Fitting a nanobody to a Campylobacter DUF4878 protein

A lone tryptophan, set in a loop, marks a site otherwise built largely from helices and strands. The target is a DUF4878 domain-containing protein from an unclassified Campylobacter, and the binder is a nanobody. All structures and binding outcomes here are computed predictions, not measurements.

Target sequence: MKKVFLSAIAMVFLAGCGQSPEEVVKSYVDSVGCKGDIEKGASLVYLSESQMKDEATKRKVESKLDSMSGTTTRDAMRRGGCKTIEITDKNIGKDAGRMKVKITFGDGTTEELDARVRKNHQGDWKVVWR

Starting nanobody: DVQLVESGGGLVQPGGSLRLSCAASGFTFSLKYMGWFRQAPGKEREFIGAIRTSDGSTFYAVSEWGRFTISRDNSKNTLYLQMNSLRPEDTAVYYCAATRSGFGGLFDNFDYWGQGTLVTVSS

The predicted pose of the binder on its target:
Amino acid sequence: MKKVFLSAIAMVFLAGCGQSPEEVVKSYVDSVGCKGDIEKGASLVYLSESQMKDEATKRKVESKLDSMSGTTTRDAMRRGGCKTIEITDKNIGKDAGRMKVKITFGDGTTEELDARVRKNHQGDWKVVWR
Amino acid sequence: DVQLVESGGGLVQPGGSLRLSCAASGFTFSLKYMGWFRQAPGKEREFIGAIRTSDGSTFYAVSEWGRFTISRDNSKNTLYLQMNSLRPEDTAVYYCAATRSGFGGLFDNFDYWGQGTLVTVSS
Repeated sequence: MKKVFLSAIAMVFLAGCGQSPEEVVKSYVDSVGCKGDIEKGASLVYLSESQMKDEATKRKVESKLDSMSGTTTRDAMRRGGCKTIEITDKNIGKDAGRMKVKITFGDGTTEELDARVRKNHQGDWKVVWR
Repeated sequence: DVQLVESGGGLVQPGGSLRLSCAASGFTFSLKYMGWFRQAPGKEREFIGAIRTSDGSTFYAVSEWGRFTISRDNSKNTLYLQMNSLRPEDTAVYYCAATRSGFGGLFDNFDYWGQGTLVTVSS
């Protein structure tokens, strides 16, 4: 895993390709839902080219994520923490896709979610929020 | 096992206000989020916002504009959408939705849907 991560980092610099859509969805759920890392979570949300230039939009995204994360992380902690995040189904095209995500908590309970992803103008996969 | 029924739609003049209601019935104890969506003719269904049933926290779409307010009457299990300063582009069918998923807010995923109520902002 760690050797693969180092290779992926190098590729991101040269190709502009980042994480796979599966990795983006898992990272978003982990950062916002499980850990409260809002800056990382906000970077994974789809924004159009014009929205990326708008600081007010970026702040609204961070504010919404912060509000949601406060309650989801508390809920996750009460359930023994997030143990696994799995993609259980996917249909991913060239520039957009859908996935089913399963979170398993320490107490054995689960959450199942439908995620949507889209490739932005820079070629990076992002989570579609709406 | 969960039924959602919207009401309060109708014809309103530009600049006017309207309050939509959504009555929830059935196994409502397990609902974690309730929210509002809308769909204008020829457009994709659009998320407006949601409320977490456990603590009343509200969440609005990124394009949120401050003209709409979501609230809930816990004693009546009724969700409201207050719409102010209405414009012709607000014309749409408005849907109430709900989910049992505690993490559903992360992706605005909802399992139960009402039939919709039409709001027409006329000129």

Numbering runs sequentially along each chain, without an antibody scheme. Each step mutates the incumbent, the best nanobody so far.

Q: In the binder's CDR2 loop, Phe59 rests against target Ser67 and Met68. True or false: F59M would outperform the incumbent.

A: False, the two are predicted to tie. Methionine keeps target Met68 and trades Ser67 for Lys64, suggesting that a ring is dispensable here. The incumbent keeps Phe59.

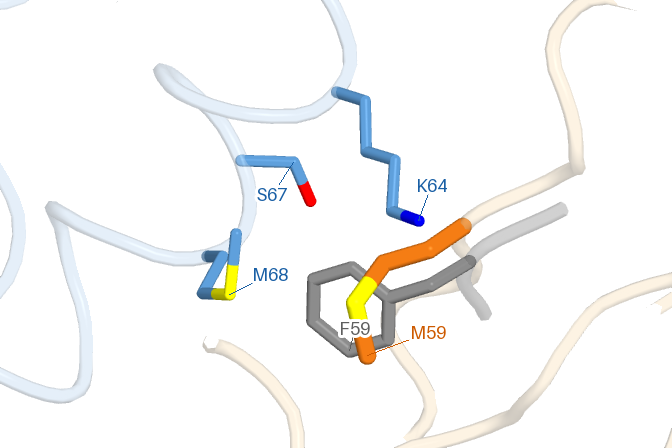
F59M, old side chain gray and new orange, beside target Lys64, Ser67 and Met68 in blue. Each close-up shows one of several predicted models, with close polar atoms joined by dashes; only those that persist from model to model count as bonds in the text.

Q: In CDR3, Gly102 hydrogen-bonds through its backbone to target Glu111, Phe103 nestles among target Ile103, Phe105 and Leu113, and Leu106 meets target Tyr28, Val32 and Gly33. Does combining G102H, F103R and L106Y make the binder less effective?

A: Yes, less effective in the model, with no reliable placement. Burying a charged arginine among hydrophobic residues is a plausible cause, though any of the three could contribute.

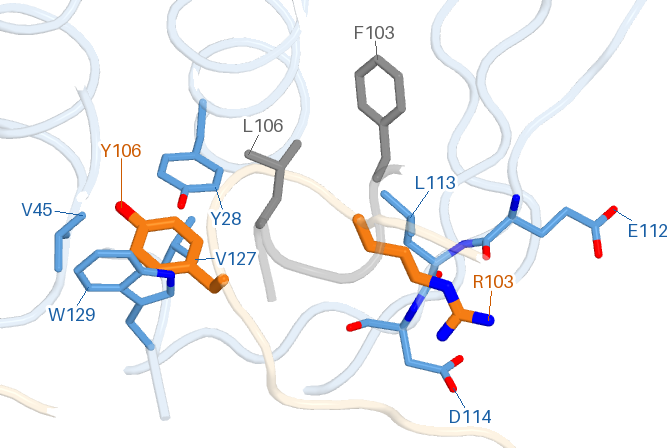
L106Y and F103R, overlaid on the earlier pose, near target Tyr28, Leu113 and Trp129.

Q: Binder Arg52 grazes target Thr71, while Gly102 and Phe103 both contact target Glu111. I'm curious: do R52E, G102Q and F103V leave the target held more firmly?

A: No, less firmly by prediction, and the pose is uncertain. Valine may be too small to replace the ring.

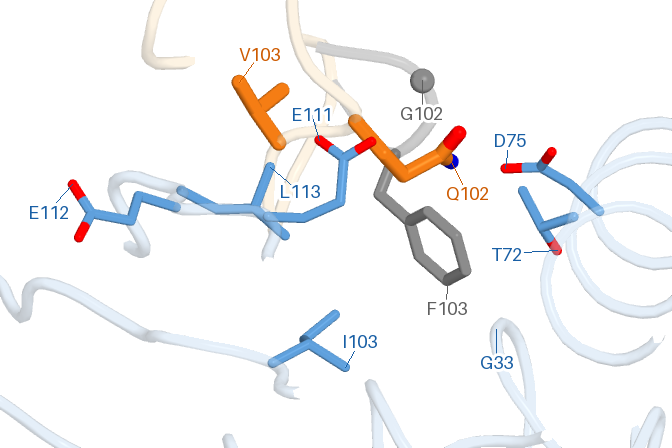
F103V and G102Q, overlaid on the earlier pose, near target Thr72, Ile103 and Glu111.

Q: Binder Gly104 brushes target Leu113, Leu106 touches target Val32, and Phe107 lies among target Tyr28, Val29, Leu113, Ala115 and Val127. True or false: G104A, L106V and F107Y together would beat the incumbent.

A: False, they are expected to underperform. No dependable pose emerges; tyrosine's hydroxyl may suit that hydrophobic pocket poorly.

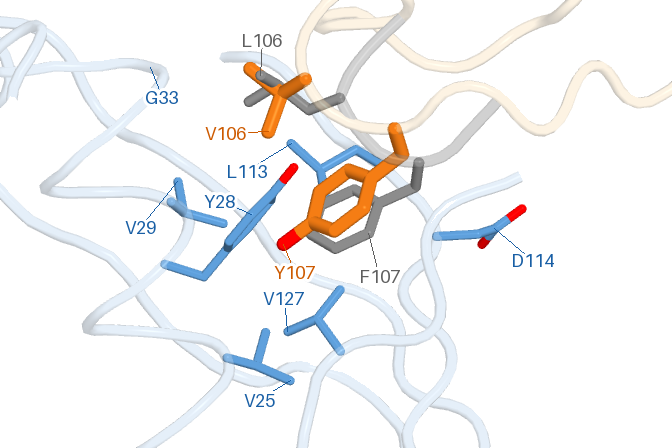
F107Y and L106V with target Tyr28, Val29 and Val127.

Q: Binder Gly102, Leu106 and Asn109 hydrogen-bond to target Glu111, Tyr28 and Asp114, respectively. Do G102R, L106I and N109D weaken binding?

A: Yes, predicted binding weakens, and the contacts are unresolved. The new aspartate might repel target Asp114, but its effect is not isolated.

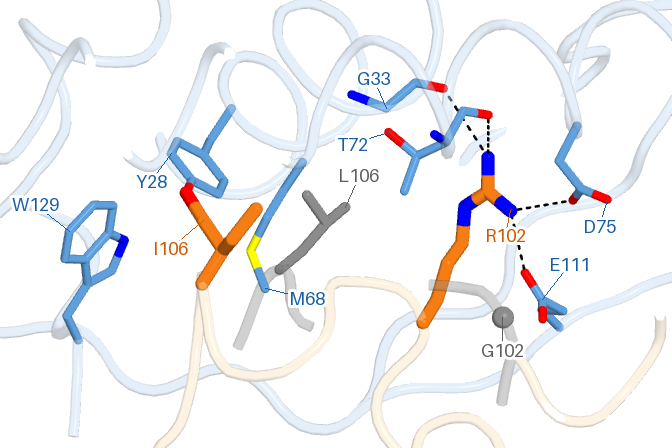
L106I and G102R with target Tyr28, Asp75 and Glu111.

Q: Binder Arg52 skims target Thr71, Ser101 hydrogen-bonds to target Glu111, and Phe107 sits against target Val127. Would R52Y, S101F and F107Y tighten the grip?

A: No, the modelled grip loosens, without a settled pose. Losing serine's hydroxyl and burying tyrosine's could both be costly.

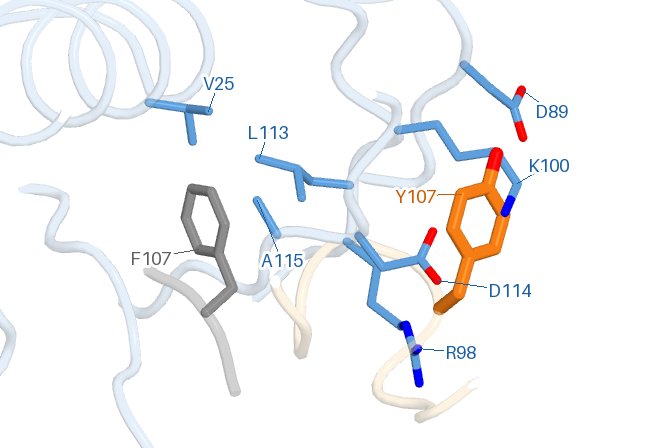
F107Y, overlaid on the earlier pose, near target Val25, Leu113 and Ala115.

Q: Binder Asp108 leans on target Arg130. True or false: D108E would outperform the incumbent.

A: False, the prediction is a tie. The longer glutamate reaches target Trp129 and hydrogen-bonds to the Arg130 backbone, apparently an even exchange. The incumbent stands.

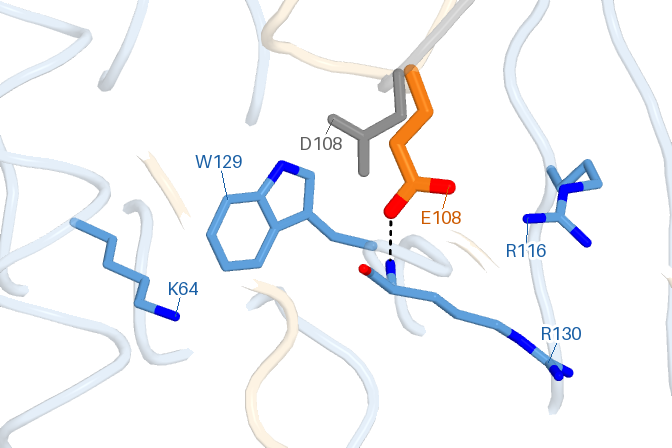
D108E with target Lys64, Trp129 and Arg130.

Q: Binder Phe29 has no steady partner, whereas Phe103 and Leu106 both press against target Gly33. Do F29S, F103G and L106I render the binder less effective?

A: Yes, less effective as computed, with no trustworthy pose. Glycine probably leaves the ring's pocket empty, although the other mutations may matter too.

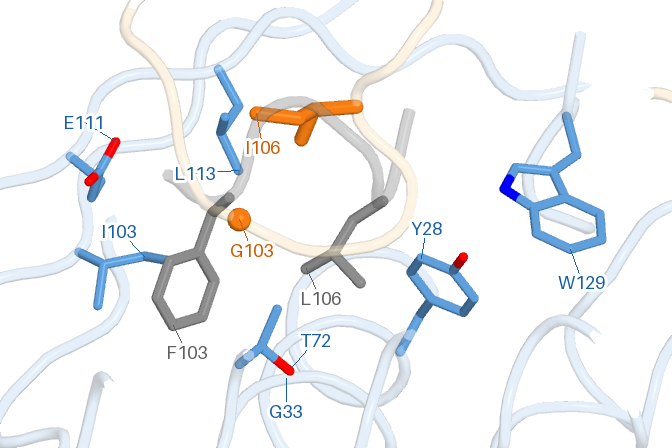
F103G and L106I, overlaid on the earlier pose, near target Gly33, Ile103 and Leu113.

Q: Binder Phe107 fills the pocket bounded by target Tyr28, Leu113 and Val127. I wonder: does F107I alone hold the target more firmly?

A: No, less firmly in the model, which cannot place the binder confidently. Isoleucine is also hydrophobic, so the ring's size and flat shape seem to matter.

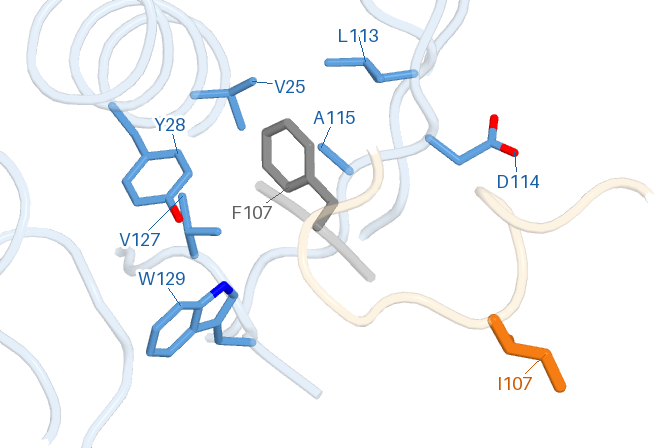
F107I, overlaid on the earlier pose, near target Tyr28, Ala115 and Val127.

Q: Binder Leu106 touches target Val32 and Gly33, and its backbone bonds to target Tyr28. True or false: L106V would bind better.

A: False, they are expected to tie, and leucine stays. Valine keeps the backbone hydrogen bond and settles against target Tyr28 and Thr72. The earlier setback involving L106V therefore probably owes more to G104A or F107Y.

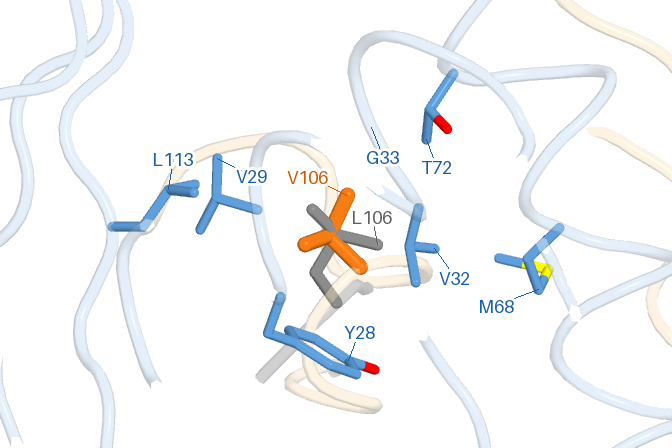
L106V with target Tyr28, Val32 and Thr72.

Q: Binder Gly102 offers only its backbone hydrogen bond to target Glu111. Does G102L make the binder less effective?

A: No, it is predicted to be far more effective, and becomes the incumbent. Leucine lies against target Met68, Thr71 and Asp75, likely covering helix surface that glycine leaves bare. Binder Tyr33 also gains hydrogen bonds to target Asp75 and Arg79.

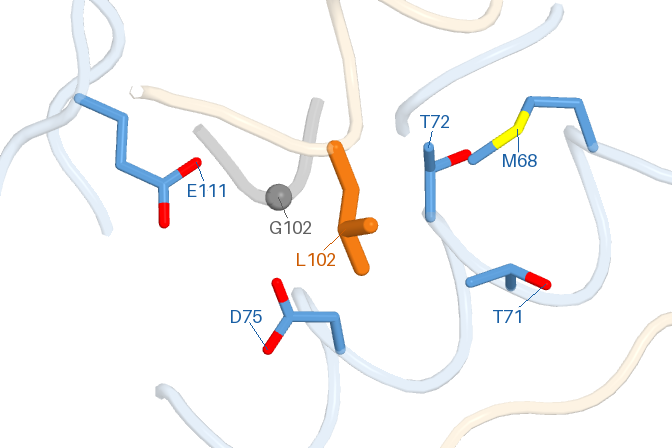
G102L with target Met68, Thr71 and Asp75.

Q: Binder Arg100 forms a salt bridge with target Asp114, Ser101 bonds to target Glu111, and Leu106 contacts target Tyr28 and Met68. Might R100S, S101G and L106I secure the target more firmly?

A: No, far less firmly by prediction, with no clear pose. Removing polar contacts and loosening the loop with glycine may both hurt; isoleucine's share is unknown.

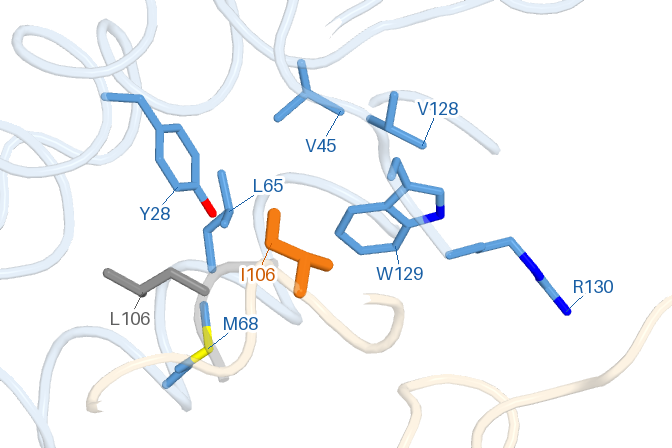
L106I with target Tyr28, Met68 and Trp129.

Q: Binder Arg52 now pairs with target Asp75, Phe103 reaches target Cys34 and Cys82, and Gly105 grazes target Met68. True or false: R52I, F103M and G105Y would outperform the incumbent.

A: False, they fall far behind in the model. Ile52 and Tyr105 meet target Met68, but the pose shifts, Met103 misses both cysteines, and binder Tyr33 loses its bonds to target Asp75 and Arg79. These losses, with the salt bridge, plausibly outweigh the new packing.

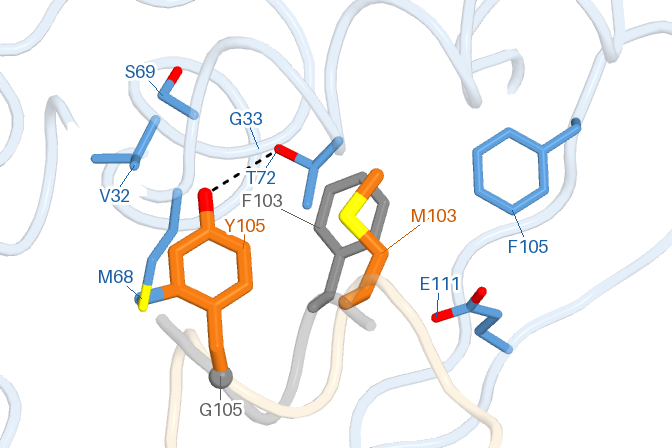
F103M and G105Y with target Met68, Thr72 and Phe105.

Q: Binder Lys32 bonds to the backbone of target Thr110, Gly105 brushes target Met68, and Asp108 forms a salt bridge with target Lys64. Do K32N, G105L and D108E weaken binding?

A: No, predicted binding improves, and all three carry forward. Asn32 has no steady contact, Leu105 rests on target Met68, and Glu108 keeps the bridge while adding target Arg130. The pose shifts, bringing binder Arg52 to target Ser67. Added packing may help, but no single mutation earns the credit.

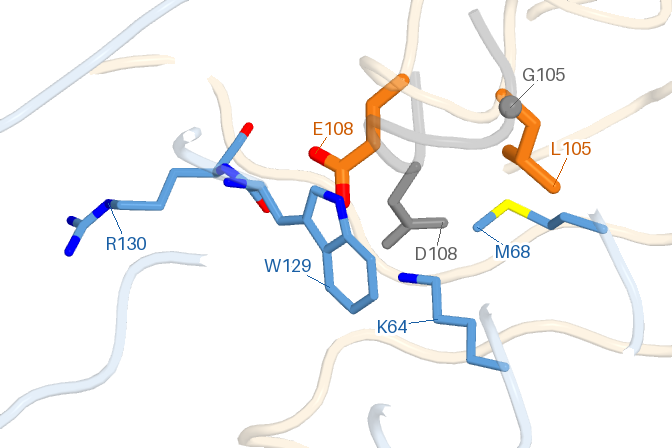
D108E and G105L with target Lys64, Met68 and Arg130.

Q: Binder Arg52 hydrogen-bonds to target Ser67 and Thr71, Ser57 skims target Ser67, and binder Asp111 has no steady target contact. I'm curious: do R52G, S57Y and D111Q give a firmer hold?

A: No, the computed hold is far weaker. Tyr57 meets target Thr71, while Gly52 and Gln111 make no lasting contact. Arginine's bonds disappear, but contacts alone cannot assign the cause.

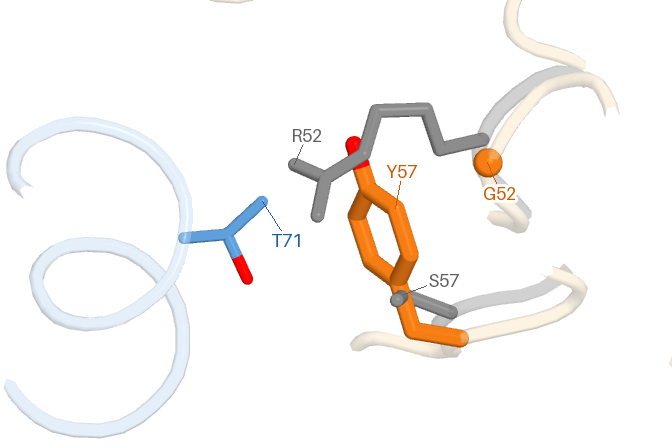
R52G and S57Y near target Thr71, with the old binder laid onto the new pose.

Q: Binder Tyr33 now lacks a steady target contact, while Arg52 bonds to target Ser67 and Thr71, and Ser57 grazes that serine. True or false: Y33A, R52G and S57Y would outperform the incumbent.

A: True, they are predicted to outperform it, and all three are kept. Ala33 stays clear, Gly52 brushes target Thr71, and Tyr57 lies on target Ser67 and Gly70. The backbones of binder Thr58 and Val62 gain hydrogen bonds to target Ser67 and Lys60. The previous step shares R52G and S57Y, so the difference lies in adding Y33A, keeping binder Asp111, or both. Neither position steadily touches the target, which suggests an indirect effect on loop shape.

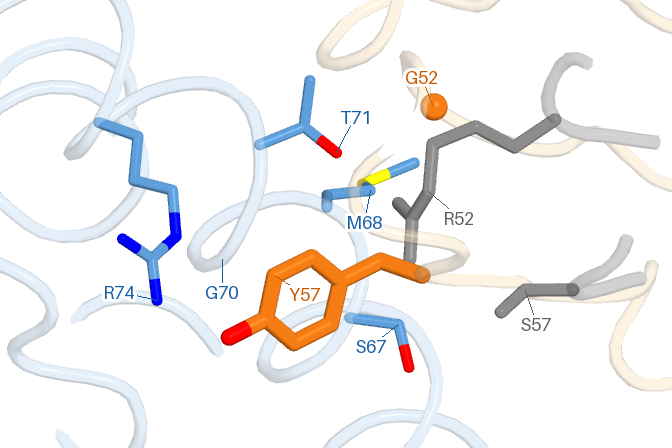
R52G and S57Y with target Ser67, Gly70 and Thr71.

This incumbent is the best design overall, predicted to bind far better than the start. It carries K32N, Y33A, R52G, S57Y, G102L, G105L and D108E.

Final nanobody: DVQLVESGGGLVQPGGSLRLSCAASGFTFSLNAMGWFRQAPGKEREFIGAIGTSDGYTFYAVSEWGRFTISRDNSKNTLYLQMNSLRPEDTAVYYCAATRSLFGLLFENFDYWGQGTLVTVSS

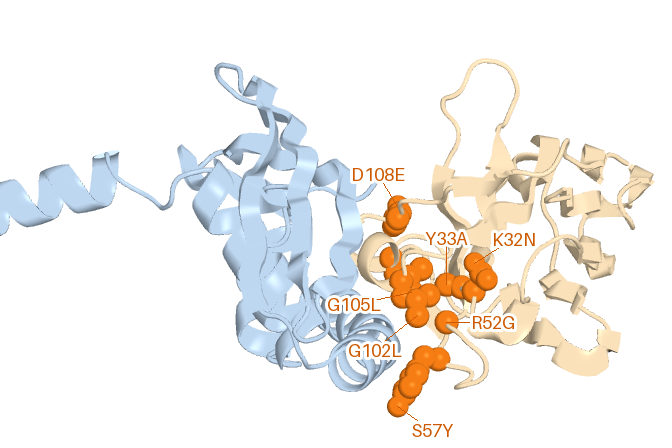
The final complex, target pale blue and binder pale orange, with side chains that differ from the start as orange spheres.

The predictions favor a hydrophobic CDR3 anchored by binder Phe103, among target Ile103, Phe105 and Leu113, and by binder Phe107, beside target Tyr28 and Val127. Binder position 106 accepts leucine or, in the starting design, valine. Leucine at 102, against target Thr71 and Asp75, gives the clearest single gain.

Around this core, they favor binder Glu108 near target Lys64 and Trp129, Asn109 bonded to the target's backbone, and Leu105, Tyr57 and Phe59 along the target helix, although the gains involving 57, 105 and 108 come only in combinations. They discourage replacing either anchoring ring, even with another hydrophobic side chain. On less direct evidence, they also discourage isoleucine at 106 and removing binder Arg100, Ser101 or Asp111.